Substitutions in a minibinder against the ATP synthase epsilon chain

The target is the ATP synthase epsilon chain of Mycoplasmopsis bovigenitalium.

Target sequence: MNKLHLTISTPDGIFLEEYINSISVKTIDSGAITFLYGHGAFMGSLAIDKLTINNPGDDNYRVCVIGGGLIYTDGYELKIITNDITLKESINIDETQSRRNKILDQLKFASKKDAISLENQLRKIILKINIYNEK

Starting binder sequence: MDIEDLFEELRELLEEFRKNKSKEIHKKIVDLILELESAIEEKAKESDDEEEIEKYLKHFREYIDQFFEIADQ

The two are predicted to dock like this:
């Protein structure tokens, strides 16, 4: 079976390079999309959301939290550029909940400008908590 | 900053990244790529000139291809 070649780049280097059956993301302008081999060309910006590789029960099933990024594919190669992506298995729940509490405290006194950044961070943190608690 | 300025800045960052593949340059490239994508999308909503938008998108894709060529080395 033909597989899509996925590459995810972060400032720390290549986060993941694998042949996959599917990847599901939320785009800012086109909503939720699942890409398979031969889907066709696409380029767009990713929302802060859950990113899923393959299906439950697959050996290489992966769930991630992505903090935004660019997705680019020709239908056979699929590339993601992001500053921030976390595997579900790498979520430190105690640290994540501590950061939630700190951000909530910071929001009490934040300027309008700083609040936008903090609310984006909070959205990502709530996603991490939700994903951590999934079966 | 207008779209042409963003492309020029991206070109310069990619040249720098080819010489020195640091995390800081990578972060700047990602931020600029996202800013540029957003600027092109905003222009596409405002403009009736589809040919101009296609030129921007083609140019942007060429830089993304170049980024991955460098990053994979």

All structures and binding effects described here are computed predictions rather than measurements.

Trial 1 makes Phe68Gly in the binder's third helix, and predicted binding is much weaker. Phe68 lies against target strand residues Thr7, Ser9, Lys79 and Ile81, whereas the glycine variant cannot be placed reliably. Glycine removes the ring and favors helices poorly, and either effect could matter.

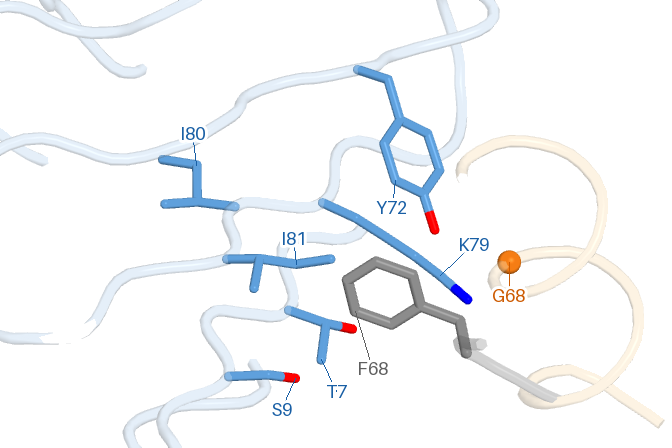
Phe68Gly near target Thr7, Ser9, Lys79 and Ile81, with the old side chain in gray, the new one in orange and target residues in blue. Here and below, any dashes link polar atoms that lie close in one sampled model; the text follows the consensus of the predictions, so the two can differ.

Trial 2, Asp31Ser in the second helix, is predicted to impair binding. Asp31 hydrogen-bonds to Asn83 in a target loop, while the shorter serine only grazes Asn83 and Pro11. Losing that bond with little in its place may explain the decline, although binder Lys23 also loses its salt bridge to target Asp12.

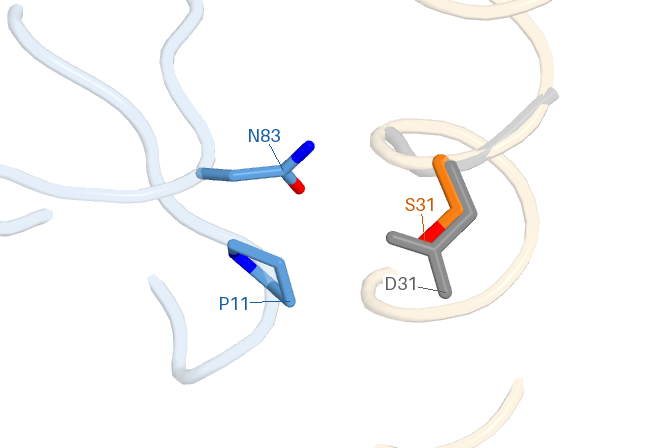
Asp31Ser beside target Pro11 and Asn83, with the old binder overlaid on the new pose.

Trial 3 combines Glu37Leu in the second helix with Asp65Tyr and Phe68Tyr in the third. The variant is predicted to bind far more weakly. The substitutions remove the acids that hydrogen-bond to target Ser45 and Tyr72 and add a hydroxyl to ring 68. No dependable pose emerges, and their effects cannot be separated.

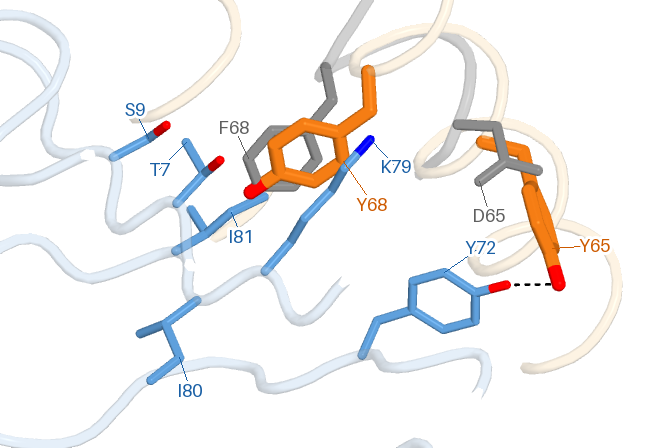
Phe68Tyr and Asp65Tyr with target residues including Tyr72, Lys79 and Ile81.

Trial 4 brings together Leu34Phe in the second helix, Asp65Asn and Phe68Leu, and is predicted to be very harmful. In the current lead, still the starting design, Leu34 rests on target Gly69 and Leu70. The variant adds bulk there, neutralizes position 65 and loses the ring at 68, but its placement is too uncertain to show which matters.

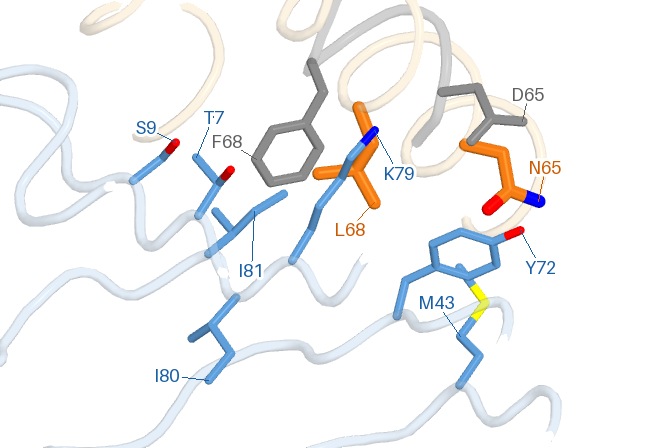
Phe68Leu and Asp65Asn with target residues including Met43, Tyr72 and Ile81.

Trial 5, Glu37Ala, is predicted to impair binding greatly. Glu37 hydrogen-bonds to target Ser45 and lies against Leu70, though it also sits near the like charge of target Asp29. Alanine only brushes Leu70, which suggests that removing the repulsion does not make up for the lost contact.

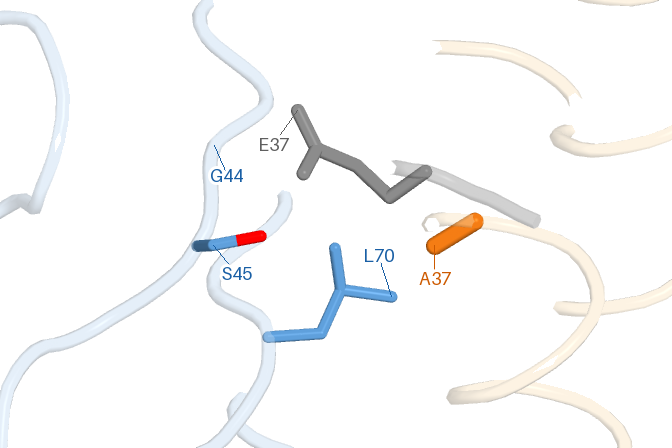
Glu37Ala beside target Gly44, Ser45 and Leu70.

Trial 6 makes Ile33Gln in the second helix along with Asp65Glu and Phe68Tyr. Predicted binding is weaker. Gln33 keeps the isoleucine's contact with target Leu70, but Glu65 touches Met43 instead of bonding to Tyr72. Tyr68 leaves target Thr7 and Ser9 and hydrogen-bonds to the backbone of Leu70 and Lys79. The binder shifts, and its His26 loses hydrogen bonds to target Ser9 and Thr10. The new bonds apparently fail to compensate, though no single substitution can be blamed.

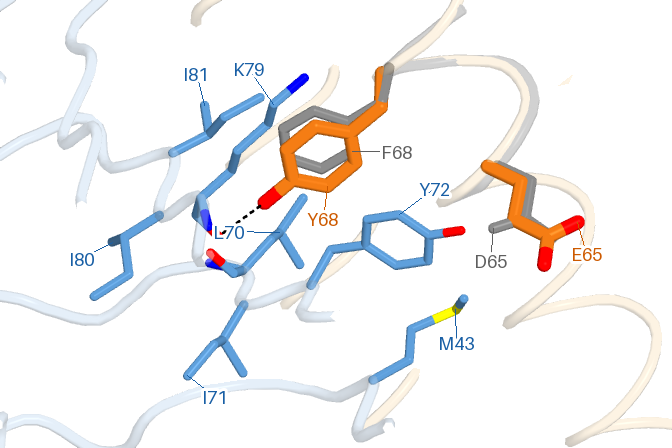
Phe68Tyr and Asp65Glu near target Met43, Leu70, Tyr72 and Lys79, with the old binder overlaid on the new pose.

In trial 7, Asp65Arg is predicted to bind much more weakly. A long, positive side chain replaces the short acid that touches and hydrogen-bonds to target Tyr72, and no reliable complex results. Both length and charge could be at fault.

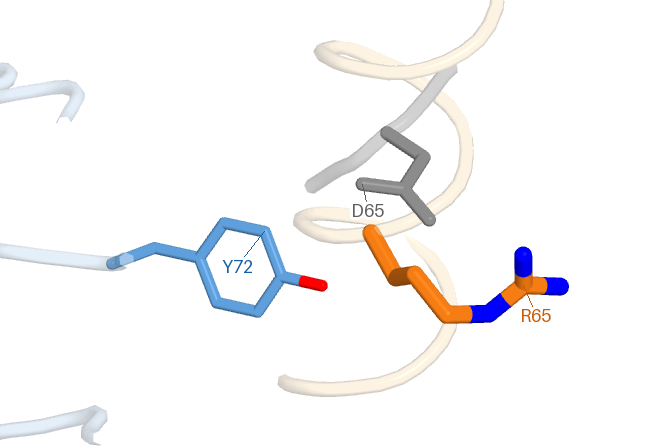
Asp65Arg beside target Tyr72.

With Asp65Ala in trial 8, predicted binding is much weaker, and the pose is again unresolved. Alanine is small, neutral and at home in a helix, so bulk and positive charge cannot explain both failures. The common loss is aspartate's carboxylate and its bond to target Tyr72.

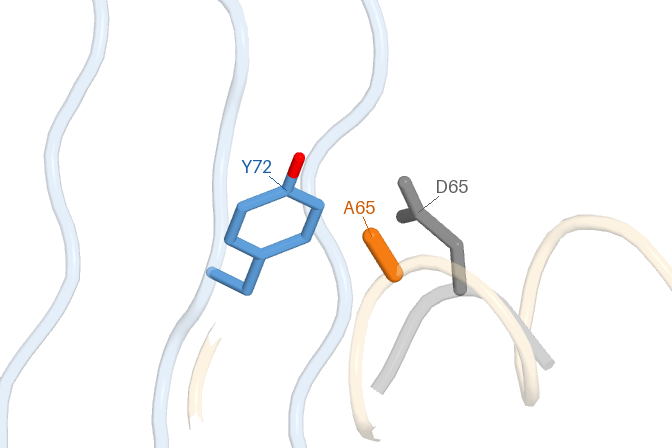
Asp65Ala beside target Tyr72.

Trial 9, Glu37Gly, is predicted to be harmful. Glycine makes no lasting contact in place of those with target Ser45 and Leu70, and binder Ile64 loses touch with target Leu70 and Ile81. Position 37 seems to need a side chain that reaches the target. The contacts do not explain why glycine costs less than alanine.

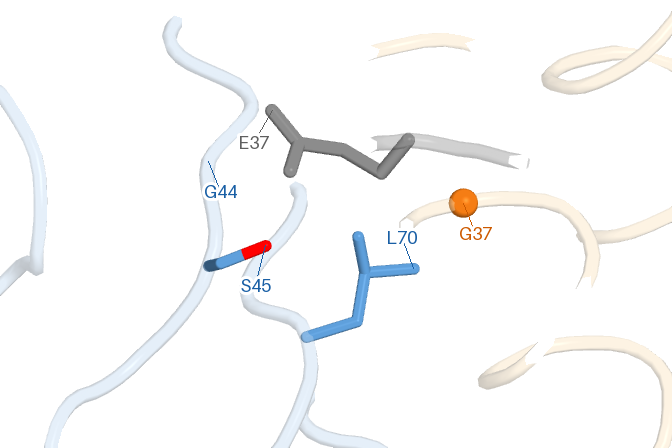
Glu37Gly beside target Gly44, Ser45 and Leu70.

Trial 10 makes His26Ser, Leu34Val and Glu37Ser, all in the second helix, and is predicted to impair binding severely. His26 touches target Ser9, Thr10 and Pro11 and hydrogen-bonds to the first two. All three replacements are shorter, and the binder finds no convincing position. Lost reach is a plausible shared cause.

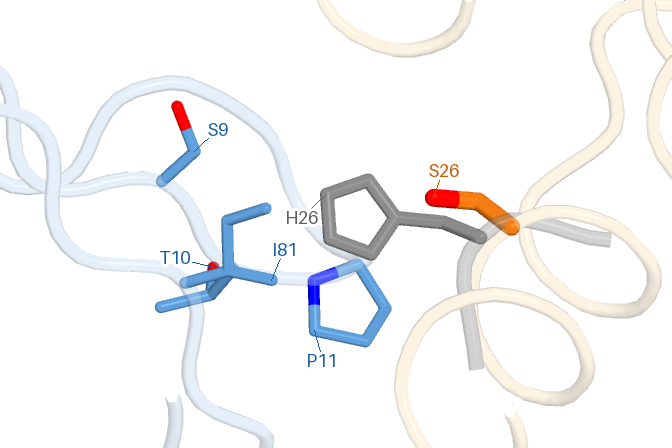
His26Ser with target Ser9, Thr10, Pro11 and Ile81.

In trial 11, Glu37Tyr is predicted to bind far more tightly. Tyrosine gives up the bond to target Ser45 but spreads across Met43, Gly44 and Leu70, and brings no negative charge near Asp29. Since alanine and glycine also remove the charge, the gain probably depends on the ring covering this largely nonpolar patch. Binder Lys23 loses its salt bridge to target Asp12, so that pair appears dispensable. This variant becomes the current lead.

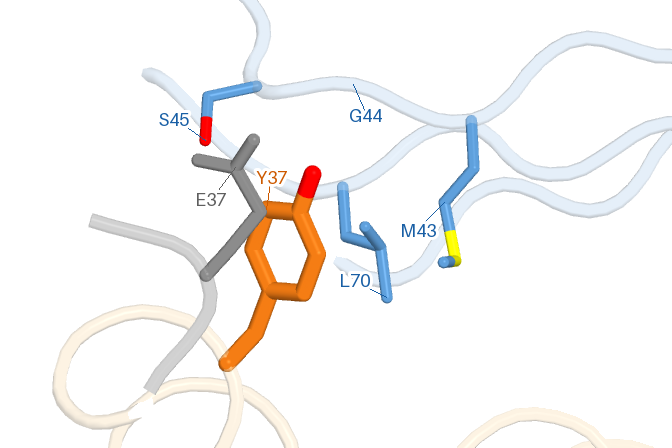
Glu37Tyr with target Met43, Gly44, Ser45 and Leu70.

Trial 12 adds Leu34Gln, Phe67Met and Phe68Arg, and predicted binding is far weaker. In the current lead, all three original side chains touch target Ile81, with Phe67 reaching it from the third helix. The variant has no trustworthy pose. Putting polar or more flexible groups around that isoleucine may dismantle a hydrophobic cluster.

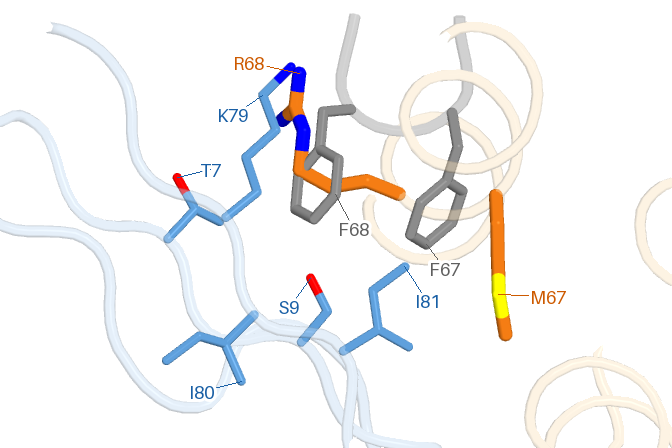
Phe68Arg and Phe67Met with target residues including Ser9, Lys79 and Ile81.

Trial 13 combines Lys23Tyr in the second helix with Phe60Tyr and Phe68Trp in the third, and is predicted to be very harmful. Tyr23 settles against target Pro11 and Asp12, which the lysine only skims. Tyr60 retains target Met43 and Leu70, and Trp68 adds Ile80 to the phenylalanine's partners. Binder Val30 moves from target Thr10 and Pro11 toward Thr82 and Asn83. These contacts do not account for so large a loss.

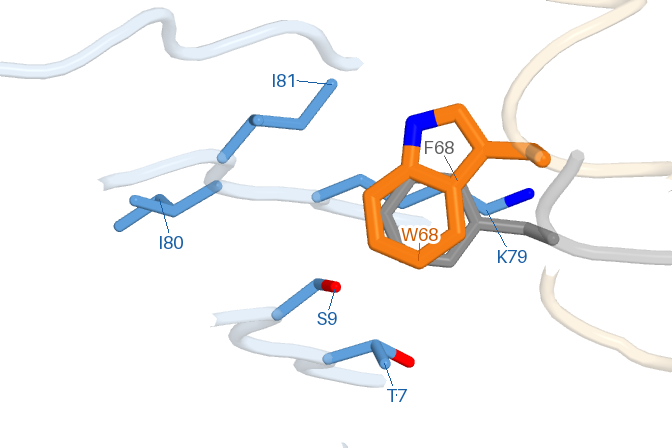
Phe68Trp with target Thr7, Ser9, Lys79, Ile80 and Ile81.

Trial 14 makes Leu34Phe alone, and the variant is predicted to bind much more weakly. The ring keeps the leucine's current contacts with target Gly69, Ile81 and Thr82 and adds Leu70. However, binder Val30 loses target Thr10, and binder Glu41 loses a hydrogen bond to target Ser45. The ring may be too bulky here, disturbing its neighbors along the helix.

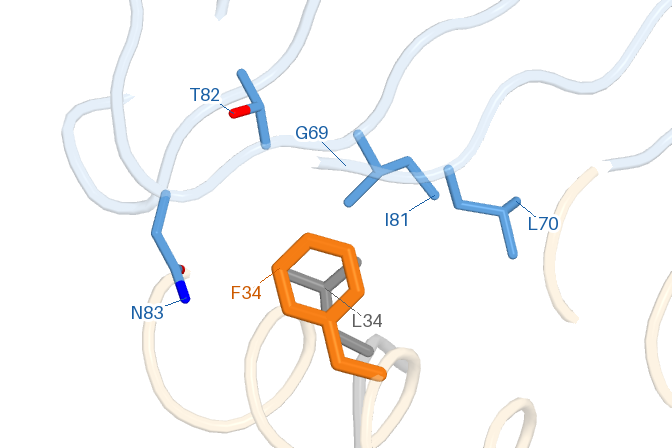
Leu34Phe with target Gly69, Leu70, Ile81, Thr82 and Asn83.

Trial 15, Asp31Tyr, is predicted to improve binding. In the current lead, Asp31 has only marginal contact with target Pro11 and Asn83. Tyrosine rests against Pro11, and binder Leu34 gains contact with Asn83. Aromatic rings pair well with proline, which may supply the contact that the small serine could not. The substitution joins Tyr37 in the current lead.

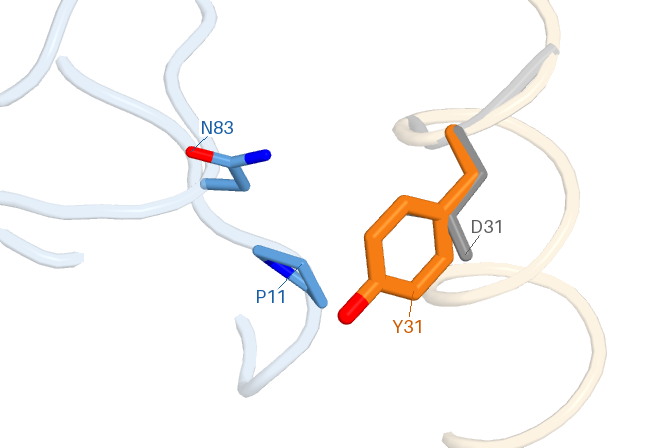
Asp31Tyr beside target Pro11 and Asn83.

Trial 16, Val30Ser in the second helix, is predicted to be harmless, with binding about unchanged. Valine touches target Thr10, Pro11 and Ile81, while serine keeps only Pro11. New contacts from binder Phe67 to target Ile81 and binder Ala71 to target Ile14 may offset this and other losses. The current lead keeps valine.

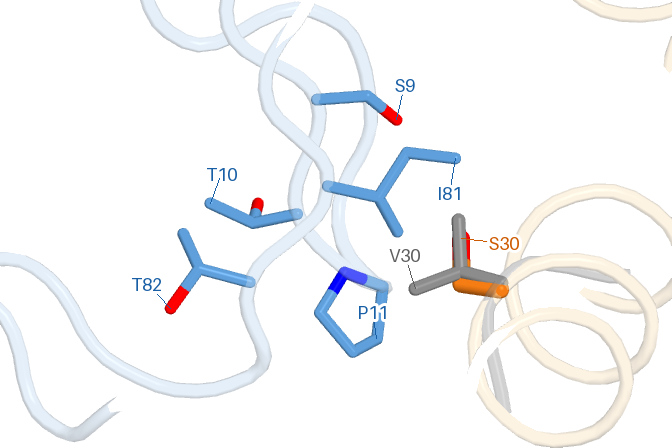
Val30Ser with target residues including Thr10, Pro11 and Ile81.

Trial 17 makes His26Asn and Phe60Leu, together with Ile70Leu in the binder's third helix. Predicted binding is stronger. Asn26 gives up histidine's bond to target Ser9 and hydrogen-bonds to the backbone of both Thr10 and Pro11, a role well suited to an amide. Leu60 keeps target Met43 but loses target Leu70. Binder position 70 has no persistent target contact before or after. None of the three can be credited alone, and all enter the current lead.

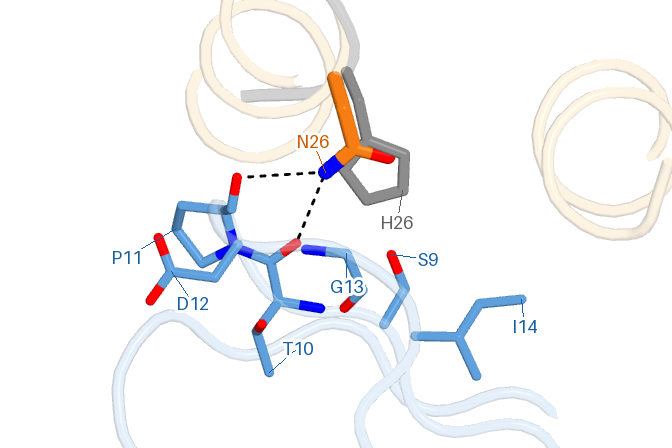
His26Asn beside target residues Ser9 through Ile14.

Trial 18, Lys27Arg in the second helix, leaves predicted binding about the same. Arginine preserves lysine's contact with target Pro11 and adds a salt bridge to Asp12. The pair brings no clear benefit, perhaps because water competes for both charges. The current lead keeps lysine.

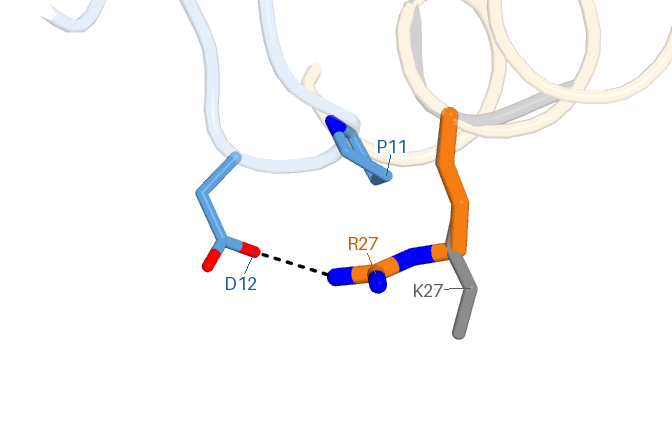
Lys27Arg beside target Pro11 and Asp12.

The best design carries His26Asn, Asp31Tyr, Glu37Tyr, Phe60Leu and Ile70Leu. It is predicted to bind far more tightly than the starting design, with a confidently modelled interface.

Final binder sequence: MDIEDLFEELRELLEEFRKNKSKEINKKIVYLILELYSAIEEKAKESDDEEEIEKYLKHLREYIDQFFELADQ

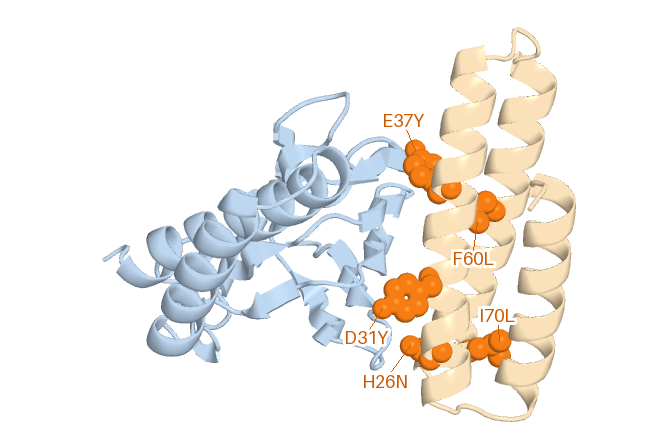
The final complex, with the target in pale blue, the binder in pale orange and the side chains that differ from the start as orange spheres.

The predictions favor a binder that covers the target's nonpolar strand surface around Met43, Leu70 and Ile81. Tyrosine at binder position 37, lying over target Met43, Gly44 and Leu70, gives the largest predicted gain, and tyrosine at 31 helps against target Pro11. Leucine at 34 and phenylalanine at 68 are the preferred fits around target Ile81, which binder Ile33 and Ile64 also touch. Aspartate is favored at 65, where it hydrogen-bonds to target Tyr72 and, in the final design, forms a salt bridge with target Lys79. Asparagine at 26, bonding to the target loop's backbone, and leucine at 60, against target Met43, are supported only as part of a combined change.

The predictions argue against alanine or glycine at 37, serine at 31, phenylalanine at 34, glycine at 68, and alanine or arginine at 65. Position 30 tolerates serine, and an added salt bridge to target Asp12 offers little.